The target is an SH3 domain-containing protein from Streptomyces.

Target sequence: MLSAKIRRSAAWGGVVATLTGAWVLGGAGTANAAGFHTANVQVNVRTGPSTSHRIIQVLPARSVVNIVCQTEGERVTGTYGTSAIWDKLSNNGFVSDTNVNTGSDGYIPGSPRCSGSPS

Starting nanobody, numbered sequentially along the chain: QVQLQESGGGLVQPGGSLRLSCAASGLTSSINIMGWFRQAPGKEREFVAMITRSGSSTDYADSVKGRFTISRDNGKNTVYLQMDSLKPEDTAVYYCAAAFGEVSEGYWERSFNSWGQGTQVTVSS

Computed backbone of the complex, before any changes:
């Protein structure tokens, strides 16, 4: 019924990191700075949202990443299945969403789409 | 570095079966997807099958669906290709391959980072 990502909902990342009082007043200000674990394998970080973009970093298994936006890119198969969603990280690199445990198989609710991202 | 070693190839009659094995060694924690490719003389290397590390997702070329089965040994870095109902057109060198993150359908060769040396399968009466 639920996907592997849903069984590991993002509550671990966002809630723990946002204990400051400023978020109590706004609610909408819960930052995408909340971390998500990558899959239990090494994960490629690329210059863009496709396998034709070069790998600039390889993250260890179960690294914590901060997703600043998501975009459509090349459809790929990774740990959690097949998807065309790519996650832009705070370091401006891209990872396939198929290798990030976001608690959602689609776009993360409330996360912005990347502006001007190549497709 | 990841090294891949295929085994199990050989000569078999049409309608017969073979089981190929591919053992991975080295930095195997980096492997997310393993697959099989084949290349017949004078032809381009073609995708045969792939399986994710968890075994939760598999895919096959249309030409082998229902006849070939990819599997992996839990807790080992070995994948298998069970080939049943073999035909002369299955004659090829079979290569094991590994990918470290994600693979793109239609762009198999750039997705897979490590390749074995190949094992010959010959289907002939």
């Amino acid at each position: 019924m639920l996907s592997a990502k849903i069984r590991r909902s993002a509550a671990w990342g966002g809630v723990v990191a946002t204990l400051t009082g400023a978020w109590v007043l706004g609610g909408a200000g819960t930052a995408n700075a909340a971390g998500f674990h990558t899959a239990n394998v090494q994960v490629n970080v690329r210059t863009g949202p496709s396998t034709s973009h070069r790998i600039i970093q390889v993250l260890p298994a179960r690294s914590v990443v901060n997703i600043v936006c998501q975009t459509e890119g090349e459809r790929v198969t990774g740990t959690y299945g097949t998807s065309a969603i790519w996650d832009k990280l705070s370091n401006n690199g891209f990872v396939s969403d198929t290798n990030v445990n976001t608690g959602s198989d689609g776009y993360i609710p409330g996360s912005p789409r990347c502006s001007g991202s190549p497709s | 570095q990841v090294q891949l070693q295929e085994s199990g190839g050989g000569l078999v009659q049409p309608g017969g079966s073979l089981r190929l094995s591919c053992a991975a060694s080295g930095l195997t924690s980096s492997i997310n997807i393993m697959g099989w490719f084949r290349q017949a003389p004078g032809k381009e290397r073609e995708f045969v099958a792939m399986i994710t590390r968890s075994g939760s997702s598999t895919d096959y070329a249309d030409s082998v669906k229902g006849r070939f089965t990819i599997s992996r040994d839990n807790g080992k870095n070995t994948v298998y290709l069970q080939m049943d109902s073999l035909k002369p057109e299955d004659t090829a060198v079979y290569y094991c391959a590994a990918a470290f993150g994600e693979v793109s359908e239609g762009y198999w060769e750039r997705s897979f980072n490590s390749w074995g040396q190949g094992t010959q399968v010959t289907v002939s009466s």

All structures and binding effects here are computed, and would need confirming by experiment.

Trial 1 is I33Y, in the binder's CDR1, and its predicted effect is unfavorable for binding. Isoleucine rests against target T77, whereas tyrosine only grazes it. Binder N32 also loses its hydrogen bonds to target T79 and N99, and binder M50 leaves T77, suggesting that the larger ring disturbs its neighbors. The starting design remains the template, the best design so far.

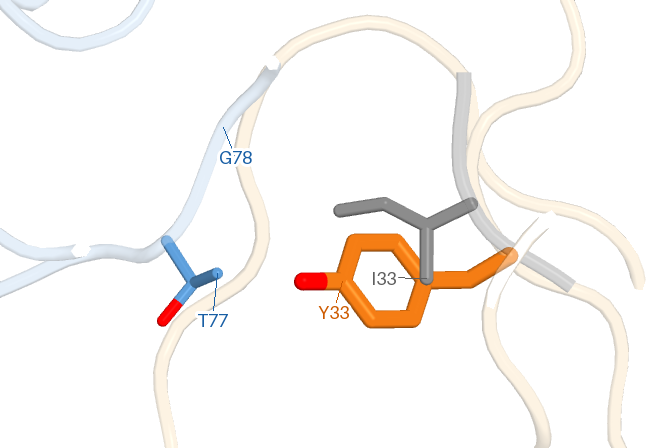
I33Y beside target T77 and G78, with the old side chain gray, the new one orange and target residues blue. Throughout, dashed lines are the polar contacts of just the one model drawn; the text follows the consensus of the predictions, so the two can differ.

In trial 2, introducing V103I in CDR3 is expected to leave binding about the same. Either residue makes a backbone-to-backbone hydrogen bond with target T77, which an extra methyl group need not disturb. Binder R110 loses its polar links to target T51 and E74, perhaps offset by new contacts from binder N32, S104 and E105. The template keeps V103.

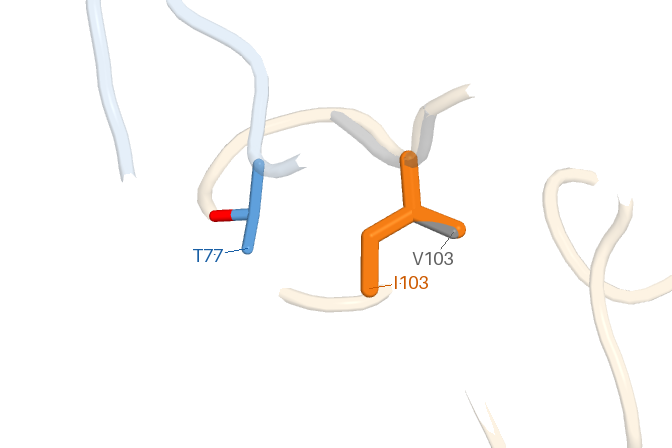
V103I beside target T77.

Trial 3 combines T52Y in CDR2 with S104R and R110N in CDR3. Following these substitutions, the modelled complex is far less stable. Y52 lies along target T77, G78 and T79, and R104 replaces a hydrogen bond to target E74 with a salt bridge. N110, however, gives up arginine's own bridge to E74 and its contacts with target T51 and S52. These exchanges do not clearly explain so large a drop, and the template stands.

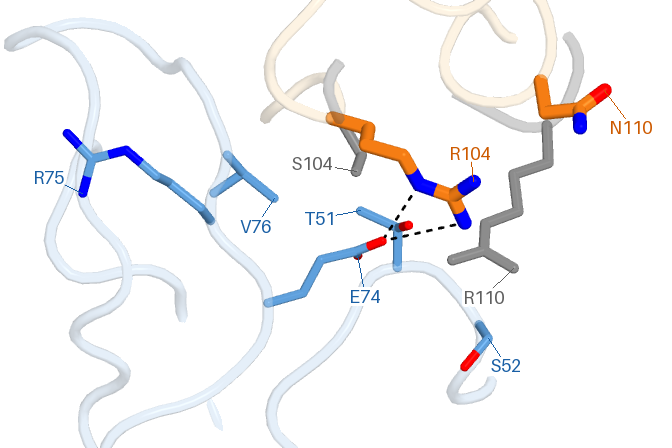
S104R and R110N with target T51, S52, E74, R75 and V76.

In trial 4, the N32F substitution in CDR1 reduces predicted affinity. Phenylalanine keeps the contact with target V41 and leans on G78 and N99, but cannot reproduce asparagine's hydrogen bonds to target T79 and N99. Nonpolar bulk seems a poor replacement for the amide, and N32 stays.

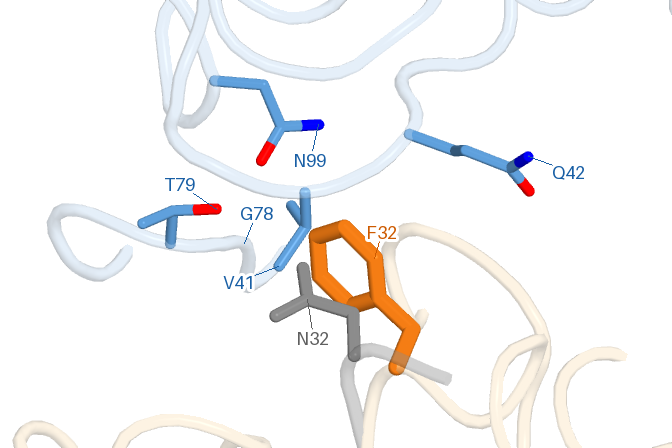
N32F with target V41, Q42, G78, T79 and N99.

When trial 5 applies I33T in CDR1 with G101S and V103K in CDR3, binding is predicted to weaken sharply. The variant cannot be placed reliably on the target. In the template, I33 touches target T77, while the backbones of G101 and V103 bond to target N99 and T77 respectively. Losing glycine's flexibility or adding a charge might upset that arrangement, but no single cause is isolated. None is kept.

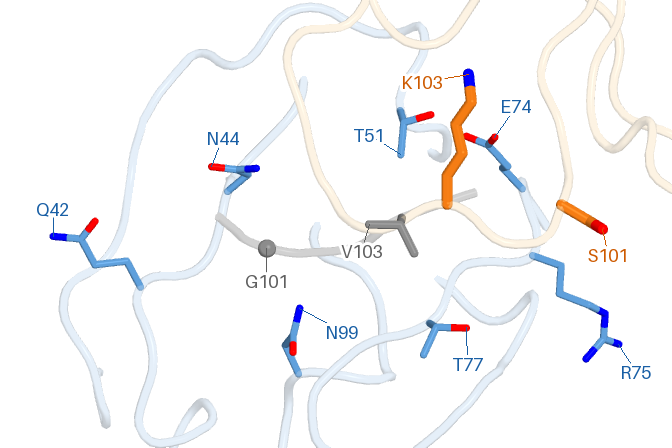
V103K and G101S with target Q42, N44, T51, E74, R75, T77 and N99.

As for trial 6, with N32I in CDR1 and V103H and E105Q in CDR3, predicted binding suffers. I32 loses asparagine's hold on target V41, T79 and N99, and Q105 finds no lasting partner. H103 preserves the backbone bond to target T77. The missing amide is a plausible cause, as in trial 4, although other contacts shift too. The template is unchanged.

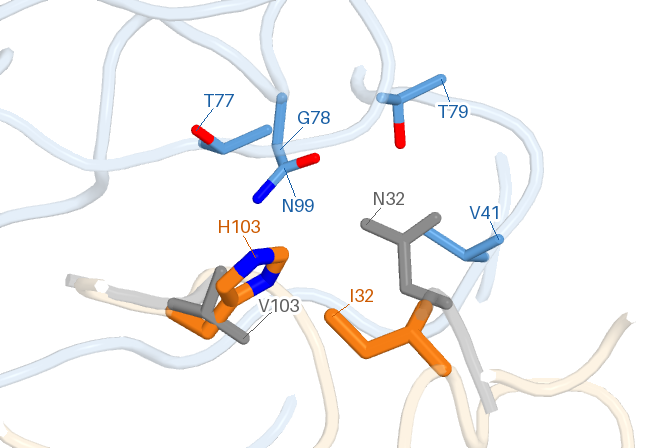
V103H and N32I with target V41, T77, G78, T79 and N99.

Trial 7 brings S30R in CDR1, S57Y in CDR2 and E105V in CDR3, and the computed effect is favorable for binding. Where S30 only brushes target Q42, arginine reaches along Q42 and V58 and hydrogen-bonds to N44. Y57 engages target T77, G81 and T82 from a previously idle position. V105 settles against target R75 and V76 and pairs with the R75 backbone, possibly helped by valine's preference for extended conformations. The credit cannot be divided, and all three enter the template.

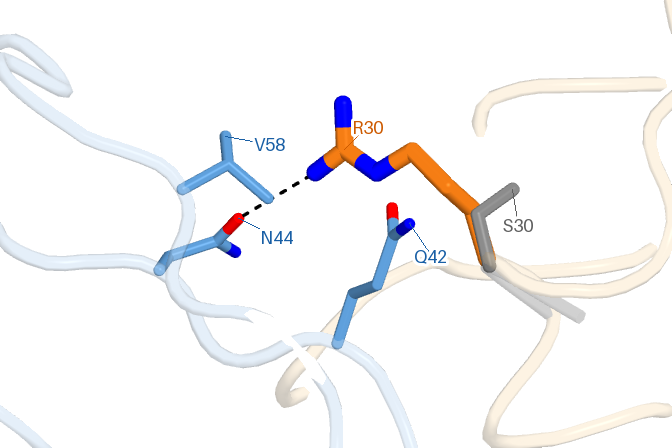
S30R with target Q42, N44 and V58.

In trial 8, introducing I33V in CDR1 is predicted to lower binding. Isoleucine now only skims target T77 and G78, and the shorter valine loses even that. Binder R30 also comes away from target Q42 and V58, while binder N32 trades its bond with T79 for one with the Q42 backbone. I33 may therefore matter mainly by positioning its loop, and it is retained.

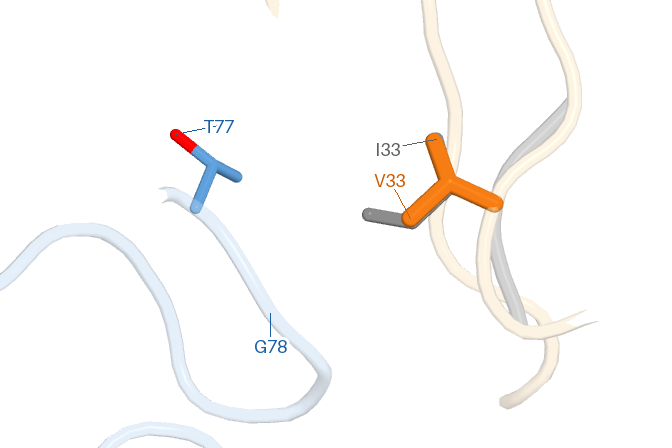
I33V beside target T77 and G78.

Following S111Q in trial 9, the complex is predicted to be more stable. Serine at this CDR3 position has no consistent partner, whereas glutamine hydrogen-bonds to target T51, probably thanks to its longer reach. Binder S29 and S54 gain bonds to the target backbone at Q42 and T79 respectively, although binder G101 loses its bond to N99. Q111 joins the template.

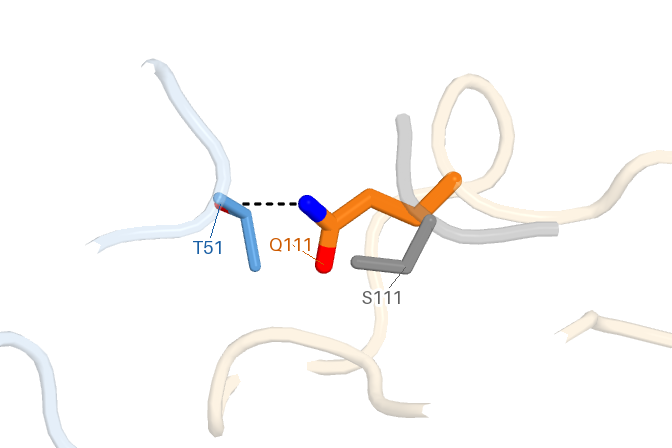
S111Q beside target T51.

In trial 10, the Y107H substitution in CDR3 reduces computed affinity. Tyrosine both rests on target T77 and hydrogen-bonds to it, a good match for a threonine's methyl and hydroxyl groups. Histidine maintains neither interaction, presumably because it is too short. The template keeps Y107.

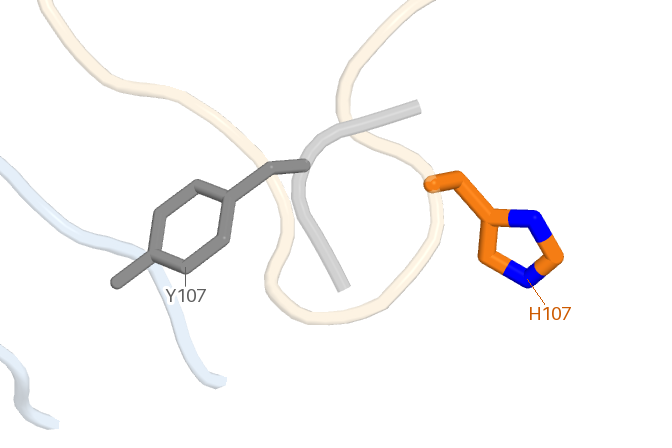
Y107H, with the old binder laid onto the new pose and no target residue close enough to draw.

When trial 11 applies S29F and R30N in CDR1 with Y107D in CDR3, the modelled association weakens greatly. F29 loses the backbone pairing with target Q42, N30 no longer reaches target N44 or V58, and D107 abandons target T77. Losing anchors in both loops probably accounts for the size of the drop. The template stands.

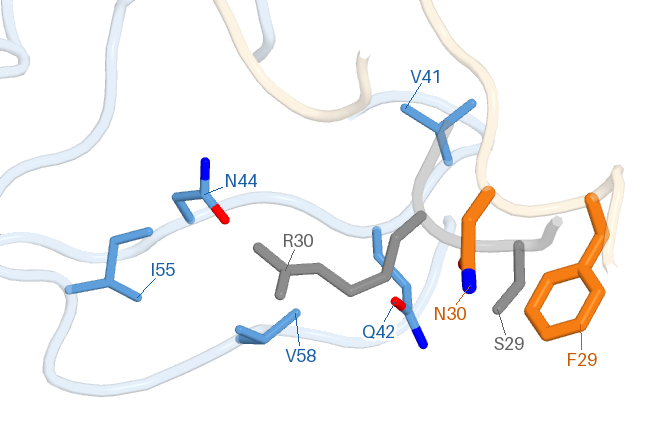
R30N and S29F with target V41, Q42, N44, I55 and V58.

As for trial 12, with R30N in CDR1, S56F in CDR2 and E102H in CDR3, predicted binding suffers severely. No dependable binding geometry emerges. In the template, E102 forms a salt bridge with target R46 and a hydrogen bond with N99, while S56 bonds to the target backbone at T79. Histidine removes the negative charge, phenylalanine the hydroxyl and asparagine the reach of R30, so any of them could contribute. All are discarded.

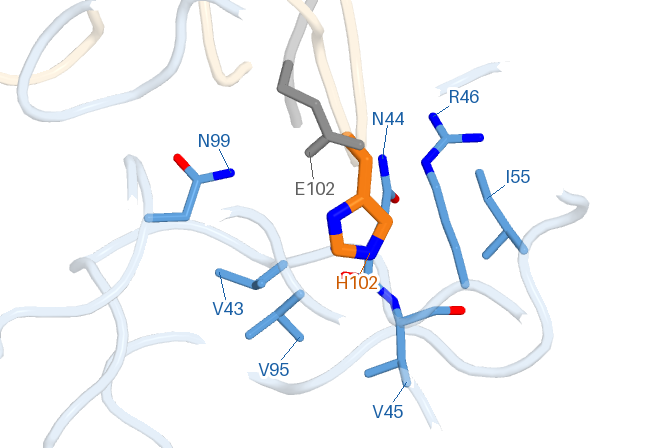
E102H, with the variant laid onto the earlier design's pose, beside target V43, N44, V45, R46, I55, V95 and N99.

Trial 13 makes F100P, E102Y and Y107R in CDR3, with a predicted effect that is strongly unfavorable for binding. The binder's placement is again uncertain. Proline constrains the backbone, Y102 cannot form a salt bridge with target R46, and R107 replaces the ring that meets target T77. The result fits an important role for E102 without isolating it. The template is unchanged.

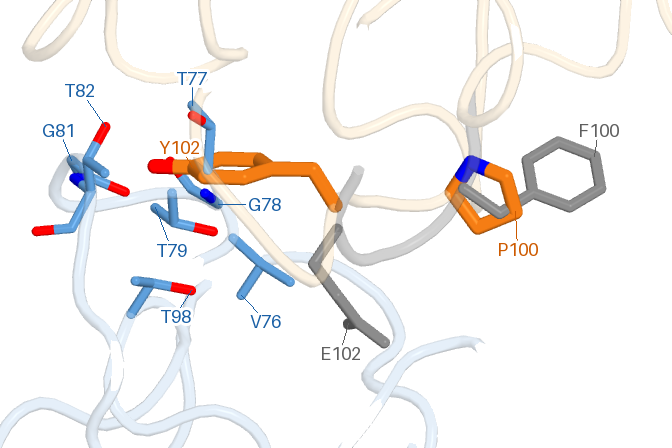
E102Y and F100P, with the variant laid onto the earlier design's pose, beside target V76, T77, G78, T79, G81, T82 and T98.

In trial 14, introducing T52V in CDR2 is predicted to raise binding. Valine keeps threonine's branched shape and its contact with target T79, but gives up a hydrogen bond to that residue's backbone, as does binder S54. Meanwhile, binder G101 regains its bond to target N99. A compact nonpolar fit may matter more here than the hydroxyl, though the contacts do not settle this. V52 enters the template.

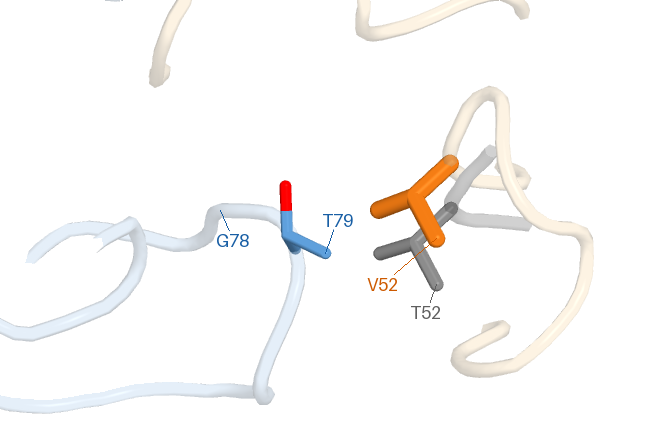
T52V beside target G78 and T79.

Following N32V in trial 15, the modelled complex is less stable. Valine at this CDR1 position touches target V41 and G78 but lacks the hydrogen bonds to T79 and N99, and other contacts rearrange across the loops. As with phenylalanine and isoleucine, loss of the amide is the likely cost. N32 stays.

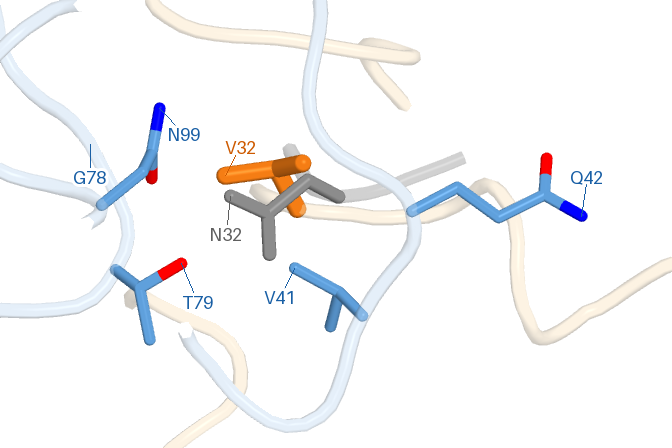
N32V with target V41, Q42, G78, T79 and N99.

The best design is the template from trial 14, which carries S30R, T52V, S57Y, E105V and S111Q. It is predicted to bind far better than the starting nanobody, with a confidently modelled interface.

Final sequence: QVQLQESGGGLVQPGGSLRLSCAASGLTSRINIMGWFRQAPGKEREFVAMIVRSGSYTDYADSVKGRFTISRDNGKNTVYLQMDSLKPEDTAVYYCAAAFGEVSVGYWERQFNSWGQGTQVTVSS

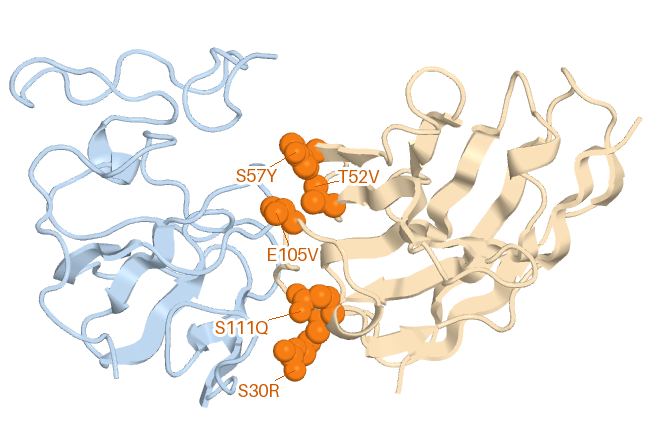
The whole final complex, with the target pale blue, the binder pale orange and side chains that differ from the start as orange spheres.

The predictions favor a binder that follows the target loop from E74 to T82. Binder V103 and V105 pair with its backbone, with isoleucine tolerated at 103, and S56 and S104 supply small hydrogen-bonding groups. Tyrosines at binder positions 57 and 107 cover target T77, and a compact valine at 52 suits target T79.

Alongside that loop, the predictions favor specific polar partners: binder E102 for target R46, and binder N32 for target T79 and N99. Long side chains extend the interface, with binder R30 reaching target N44 and V58, and binder Q111 reaching target T51. Single substitutions support the choice of N32, I33, V52, Y107 and Q111, whereas the case for R30, Y57, E102 and V105 rests on contacts and combined changes.

The modelled results argue against nonpolar replacements at binder position 32, enlarging or trimming I33, and giving up Y107. They also discourage combinations that shorten R30, remove the charge of E102 or alter the residues flanking it.